Biochemist: The target is an acylphosphatase from Polyneoptera: MGVQDVPAAIVSAEFEVFGQVQGVYFTKYCRDLSLQLGIGGWVKNTKTGTIVGKMQGERPKIEQMVDWLSKTGSPGSKIDRCDFGNWEYLARQEFRGFSIRF

The starting nanobody is: QVQLQESGGGLVQAGESLRLSCAASGGTFSSLIMGWFRQAPGKEREFVASIGRDGSTTYAMDFVKGRFTISRDNSKNTLYLQMNSLKPEDTAVYYCAALVPYYSGRYVRPIDYWGQGTQVTVSS

Backbone model:
């Protein structure tokens, strides 16, 4: 018979955050929250003024990160939008933690 | 919206092969990220394999690598799992799953859809 309580899946996504998002510790807050949630990946500032990254983790934790990247961001940030793409189901996280890249 | 129905399960002997199918309806199949999961008695559901929208990128767990092949036929709205060299440890209910991509400019979470499962039993 069918399953009503589906388990968390490991998922992967890439993101780009648009707005007034650089110079407000966005990457630091992103890393700290990801580590707290057990999410692996990386984040960086772009030369065009956006924030990009890749995140992988259990589905409920990834959903919390989607909300943060889309709505909250770091104190002082103003998020215009966040694009997500390259969604995948994974066997395991490919990253052992979350890093800031330069 | 999206409905998934697995078929092709059954009872087989160790070393035999089996092909699972998952028919999809109620959406645009070619836009779906698809995967197979399984749940053995007394265990949590676990990921088996996944495939990207065009079928060119696949992932599989180490415990099935080389034995199971995931594929899709977008013209038939069907996902497949070819299972070779089956072992008693492969006994489980197998579930088809789809992940709807999140679109830019809309703040919408990805949505999982699940089939009801098909039983695979491998006897020694």

Structural biologist: Every structure and binding effect we discuss is predicted by computation, not measured.

Biochemist: Numbering sequentially along each chain, what does G35Q in the binder's CDR1 do?

Structural biologist: Gly35 has no assignable contacts, since the starting design lacks a reliable pose. By the score, the variant is inferior to its parent, meaning the best design so far. Its own placement is also uncertain, so contacts offer no explanation.

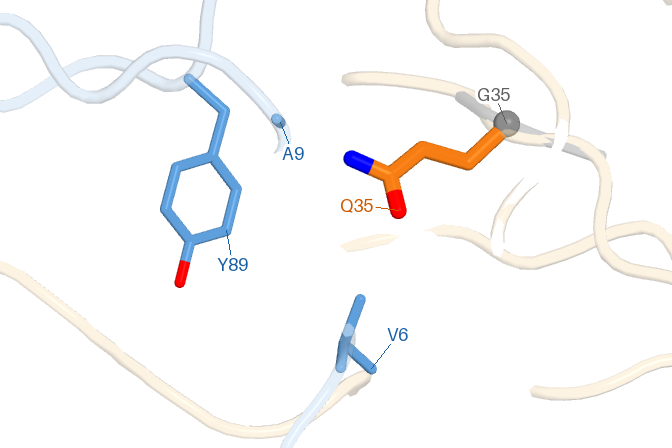
G35Q with target Val6, Ala9 and Tyr89, showing the old residue in gray, the new in orange and the target's in blue. Only one of the repeated predictions is pictured each time, with dashes for its possible hydrogen bonds; a bond that most other predictions lack is treated as absent in the text.

Biochemist: What about S50I in CDR2 together with Y107Q in CDR3?

Structural biologist: Neither original residue has dependable partners. The pair is inferior by the score. The pose remains unresolved, and neither replacement can be blamed alone.

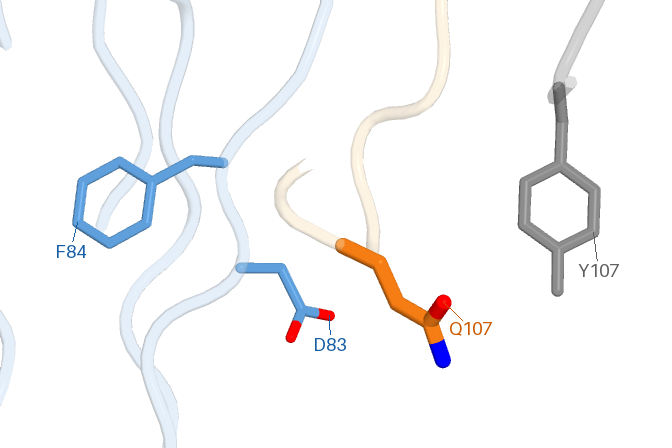
Y107Q with target Asp83 and Phe84.

Biochemist: And L99F in CDR3?

Structural biologist: Leu99 cannot be placed against the target either. This variant also scores as inferior, with no trustworthy pose to suggest why.

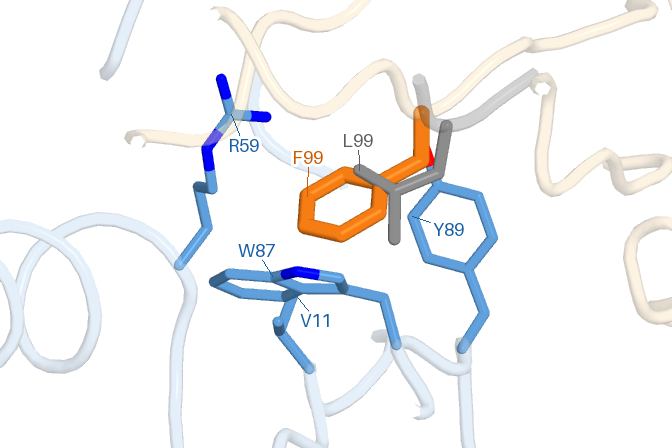
L99F with target Val11, Arg59, Trp87 and Tyr89.

Biochemist: How does I33T in CDR1 fare?

Structural biologist: Ile33's contacts are likewise unknown. The variant is superior by the score and becomes the parent. A pose now emerges, with Thr33 hydrogen-bonding to the backbone of target Trp87 and resting against Trp87 and Glu88. Threonine keeps isoleucine's branching but offers a hydroxyl, which probably suits the exposed backbone of this strand.

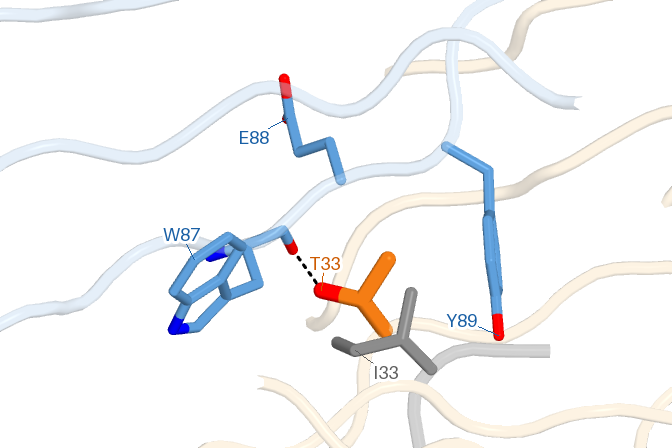
I33T with target Trp87, Glu88 and Tyr89.

Biochemist: With Thr33 kept, what does Y59H in CDR2 do?

Structural biologist: Tyr59 hydrogen-bonds to target Glu88 and Glu94 and lies against Glu88 and Leu90. Histidine is superior by the score and is carried forward. It retains only the Leu90 contact. Binder Arg109 also loses its salt bridge to target Glu63, and binder Asp112 its contact with target Pro7. The smaller ring may fit more easily, but these losses do not explain the gain.

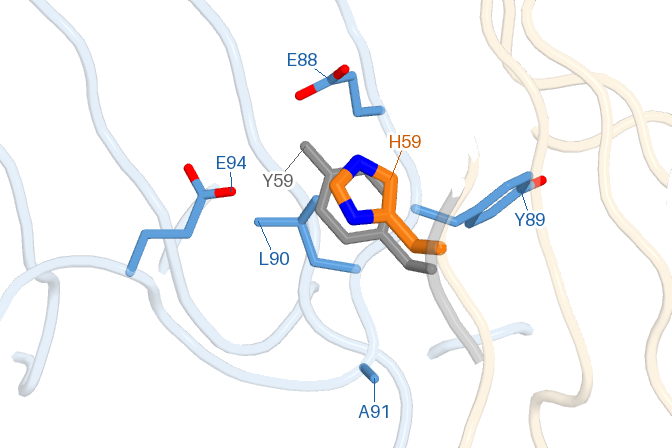
Y59H with target Glu88, Leu90 and Glu94.

Biochemist: What about I111Q in CDR3?

Structural biologist: Ile111 only grazes target Arg59. The score is essentially unchanged, so the parent stays. Gln111 brushes the same residue, suggesting that this side chain contributes little. Binder Lys65 no longer sits near the like-charged target Arg92, to no evident benefit.

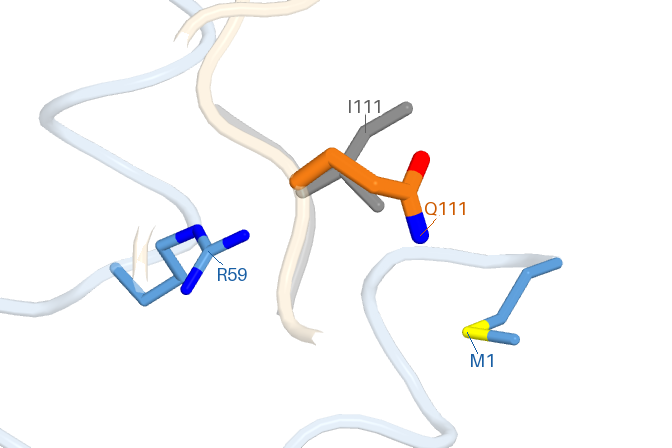
I111Q with target Met1 and Arg59.

Biochemist: And L99Y?

Structural biologist: In this parent, Leu99 nestles against target Trp87 and Tyr89. By the score, tyrosine is inferior. It keeps both partners and reaches target Val11 and Glu88, while binder Arg109 gains a salt bridge to target Asp67. However, binder Ala97, Pro101 and Val108 lose contact with target Tyr89, Trp87 and Phe84, respectively. The larger ring may push its neighbors off the strands.

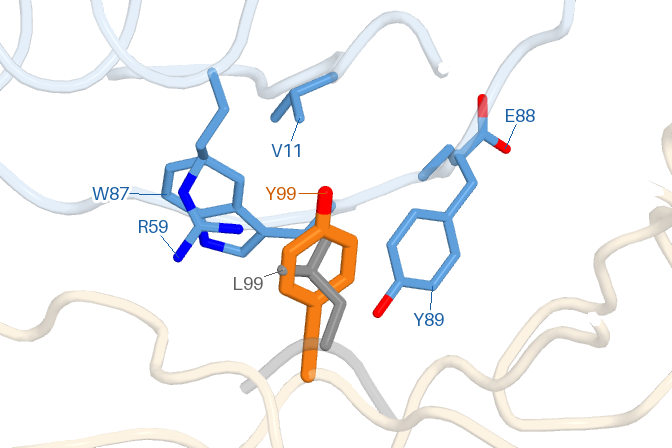
L99Y with target Val11, Trp87, Glu88 and Tyr89.

Biochemist: What happens with S50T?

Structural biologist: Ser50 sits against target Tyr89 and hydrogen-bonds to its backbone. The variant is far inferior by the score. Thr50 still touches Tyr89 but loses the hydrogen bond, and binder Ala97 also parts from that tyrosine. There may be too little room for an added methyl group.

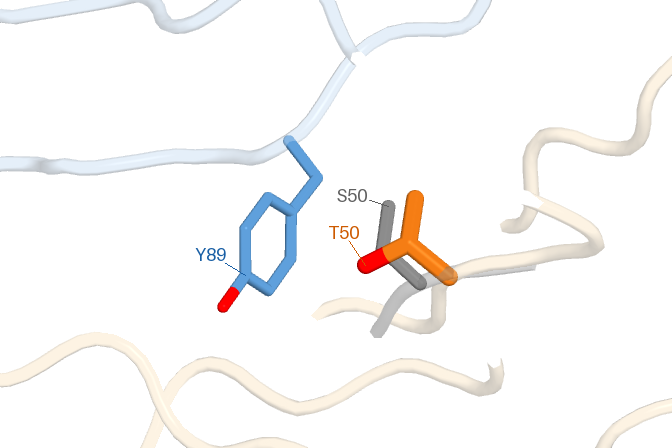
S50T with target Tyr89.

Biochemist: How about I111W?

Structural biologist: Ile111 has just its glancing contact with target Arg59. Tryptophan scores about level with the parent and is not kept. It leans on target Gln4, while binder Thr33 loses contact with target Glu88. Position 111 appears to tolerate quite different side chains.

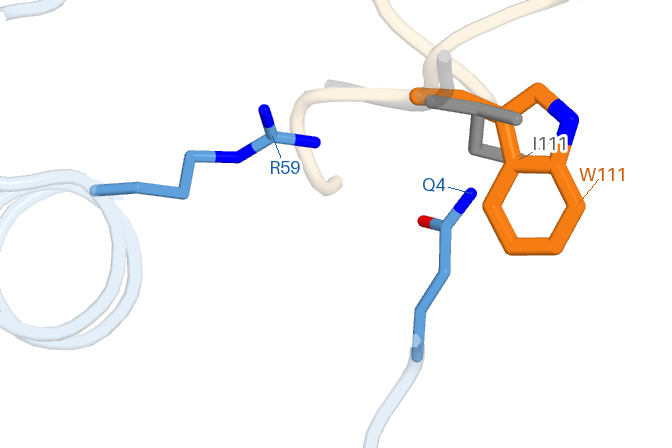
I111W with target Gln4 and Arg59.

Biochemist: What does L99F do in the current parent?

Structural biologist: It replaces the leucine lying against target Trp87 and Tyr89, and the result is again inferior by the score. Phe99 holds both contacts, but binder Thr33 no longer touches target Glu88. Since both aromatic replacements fall short, ring bulk is a likelier problem than tyrosine's hydroxyl.

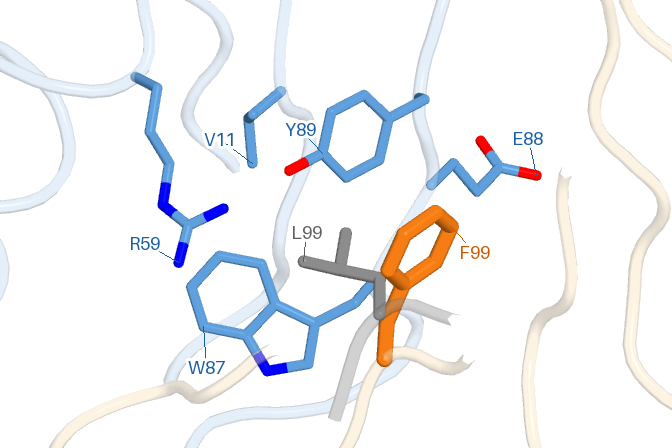
L99F with target Trp87, Glu88 and Tyr89.

Biochemist: And D112G in CDR3?

Structural biologist: Asp112 forms a salt bridge with target Arg59 and a hydrogen bond with target Tyr89. By the score, glycine is far inferior. The binder can no longer be placed reliably, which suggests that the carboxylate anchors it by engaging a target helix and strand together.

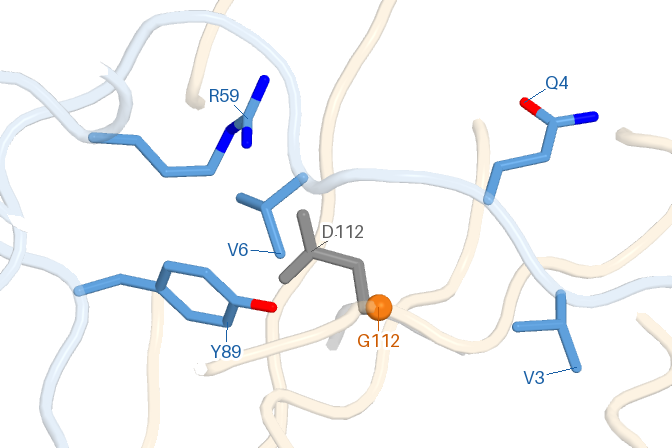
D112G with target Val6, Arg59 and Tyr89.

Biochemist: What about D112I?

Structural biologist: Aspartate's links to target Arg59 and Tyr89 are again the starting point. This variant is also far inferior by the score, and its pose is uncertain. Isoleucine supplies bulk, but its side chain can form neither polar bond.

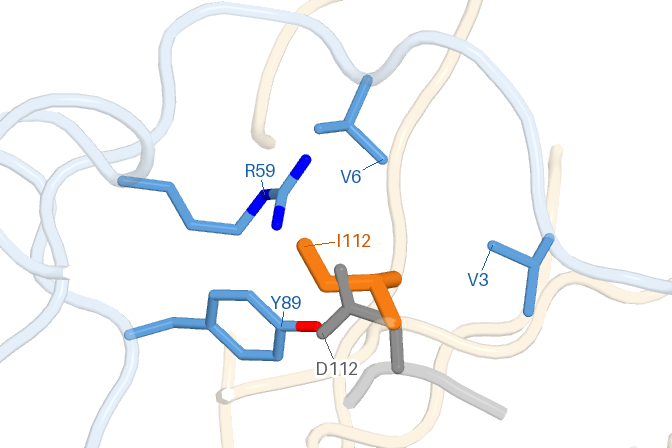
D112I with target Val3, Val6, Arg59 and Tyr89.

Biochemist: And D112L?

Structural biologist: Against the aspartate bonded to target Arg59 and Tyr89, leucine scores as greatly inferior. No dependable pose results. Leucine roughly resembles aspartate in outline, so shape alone seems insufficient.

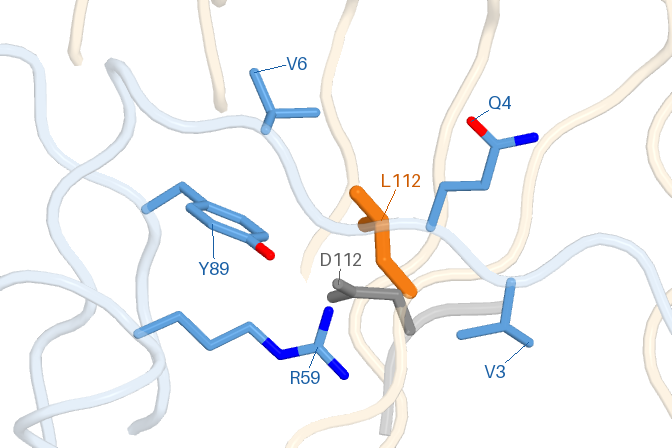
D112L with target Gln4, Arg59 and Tyr89.

Biochemist: How do V108I and D112P do together?

Structural biologist: In CDR3, Val108 touches target Phe84, while Asp112 holds target Arg59 and Tyr89. The combination is far inferior by the score and has no settled pose. Losing aspartate could account for that, so the effect of V108I stays unknown.

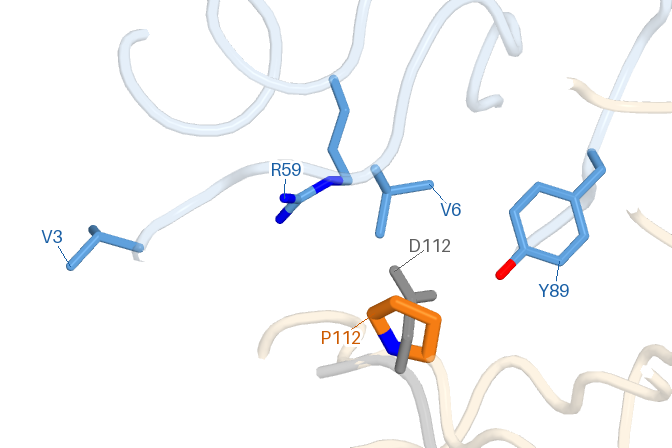
D112P with target Val6, Arg59 and Tyr89.

Biochemist: What does H59V do in CDR2?

Structural biologist: Binder His59 rests on target Leu90. Valine proves far inferior by the score. It makes no lasting target contact, and binder Asp62 loses its salt bridge to target Arg92. Binder Lys65 escapes that arginine's like charge and binder Arg109 regains target Glu63, but these evidently do not compensate. Valine is probably too short to reach the leucine that both histidine and tyrosine touch.

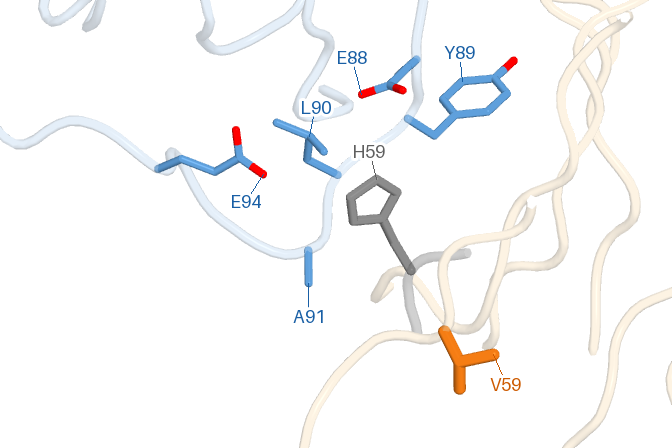
H59V with target Glu88, Leu90 and Glu94.

Biochemist: What about D112Y?

Structural biologist: The parent's Asp112 pairs with target Arg59 and Tyr89. The score puts tyrosine down as far inferior, and the pose becomes unreliable. A bulky, neutral side chain apparently cannot stand in for the compact charged one, even when it can hydrogen-bond.

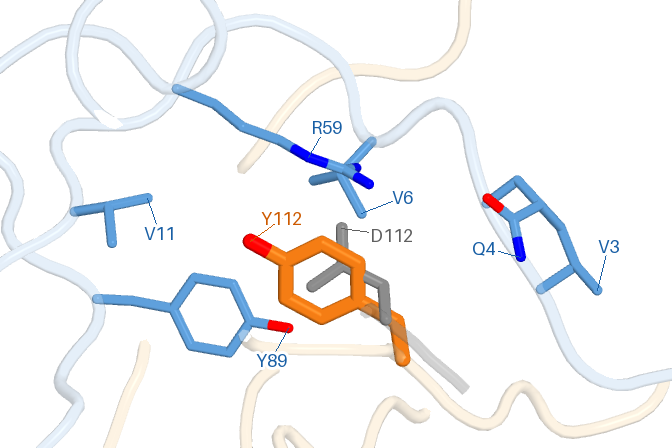
D112Y with target Val11, Arg59 and Tyr89.

Biochemist: And S50G in CDR2 with Y102L in CDR3?

Structural biologist: Ser50 touches target Tyr89 and bonds to its backbone, whereas Tyr102 has no consistent partner. This variant is superior by the score, and both replacements enter the parent. Gly50 only skims Tyr89, and Leu102 also lacks a steady contact. Elsewhere, binder Thr33 now reaches target Tyr89, and binder Thr57 hydrogen-bonds to target Glu88. Glycine may let the strand settle closer, consistent with the setbacks for the bulkier Thr50 and the pair containing Ile50. Still, neither replacement is tested alone.

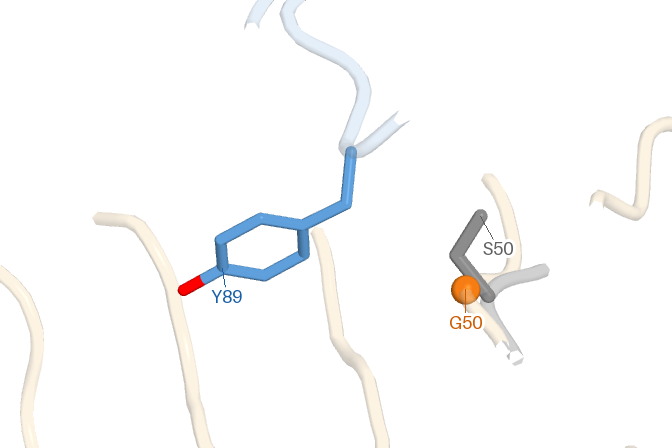
S50G with target Tyr89.

Biochemist: How does P101L in CDR3 compare?

Structural biologist: Pro101 lies against target Trp87. The score hardly moves, and proline stays. Leu101 covers the same ring, although binder Tyr103 loses its hydrogen bond to the backbone of target Phe84. Either nonpolar residue seems adequate here.

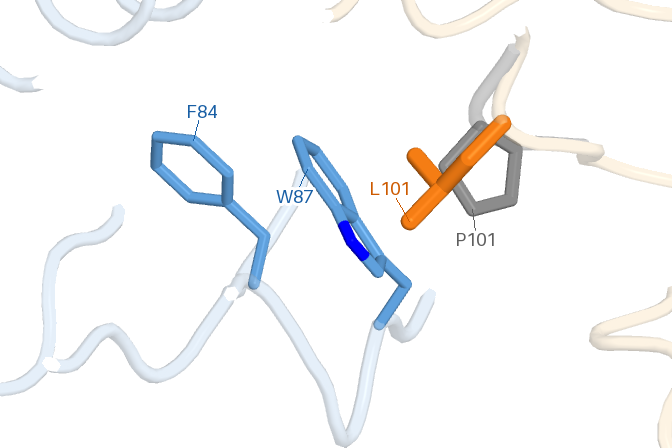
P101L with target Phe84 and Trp87.

Biochemist: What about V108L?

Structural biologist: Val108 now fits against target Val66 and Phe84. Leucine is inferior by the score. It makes only faint contact with either, and binder Tyr103 loses its bond to the Phe84 backbone. Binder Tyr107 gains contact with target Ser70, and binder Arg109 a salt bridge to target Asp67. The longer side chain may shift the loop out of a snug fit.

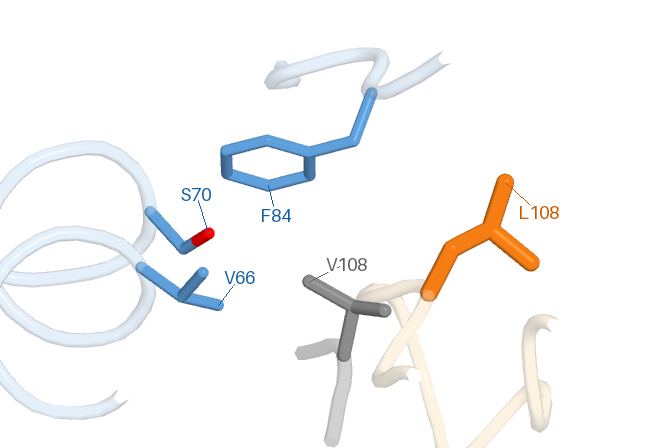
V108L with target Val66, Ser70 and Phe84.

Biochemist: Which design comes out best overall?

Structural biologist: The one carrying I33T, S50G, Y59H and Y102L. It is far superior to the start by the score, and its interface is predicted with moderate confidence. Its sequence is: QVQLQESGGGLVQAGESLRLSCAASGGTFSSLTMGWFRQAPGKEREFVAGIGRDGSTTHAMDFVKGRFTISRDNSKNTLYLQMNSLKPEDTAVYYCAALVPLYSGRYVRPIDYWGQGTQVTVSS

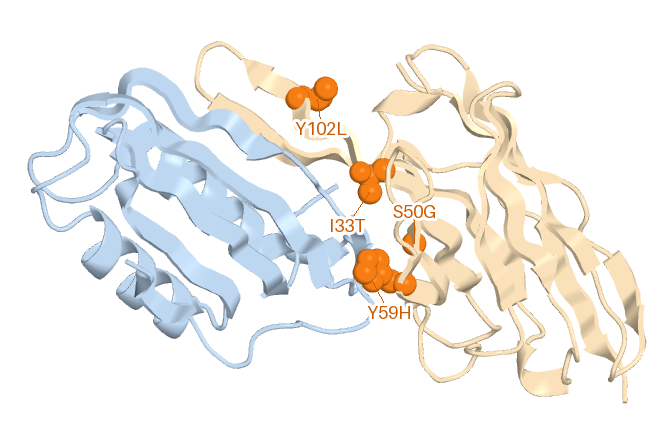
The final complex, with the target in pale blue, the binder in pale orange and the side chains that differ from the start as orange spheres.

Biochemist: So what does this target want from a binder?

Structural biologist: The predictions favor a close fit along the target strand from Trp87 to Leu90. On the binder, that means a small hydroxyl-bearing Thr33 for the strand's backbone, an aliphatic Leu99 against its aromatic residues, and a compact ring at position 59 to reach target Leu90. In the final model, binder His59 and Thr57 both hydrogen-bond to target Glu88. Position 50 seems best kept very small, though glycine is assessed only alongside Leu102.

They also favor aspartate at binder position 112, linking target Arg59 and Tyr89, and a short branched valine at 108 against target Val66 and Phe84. The framework contributes too, although no variant tests it: binder Phe37 and Phe47 both meet target Tyr89, and binder Asp62 pairs with target Arg92.

The predictions argue against replacing the binder's Asp112, and against aromatic rings at 99, branching at 50, valine at 59 or leucine at 108. Positions 101 and 111 tolerate the replacements tried, without gain. Extra contacts alone are a poor guide, since every variant that gains a salt bridge through binder Arg109 also loses contacts elsewhere and is inferior by the score.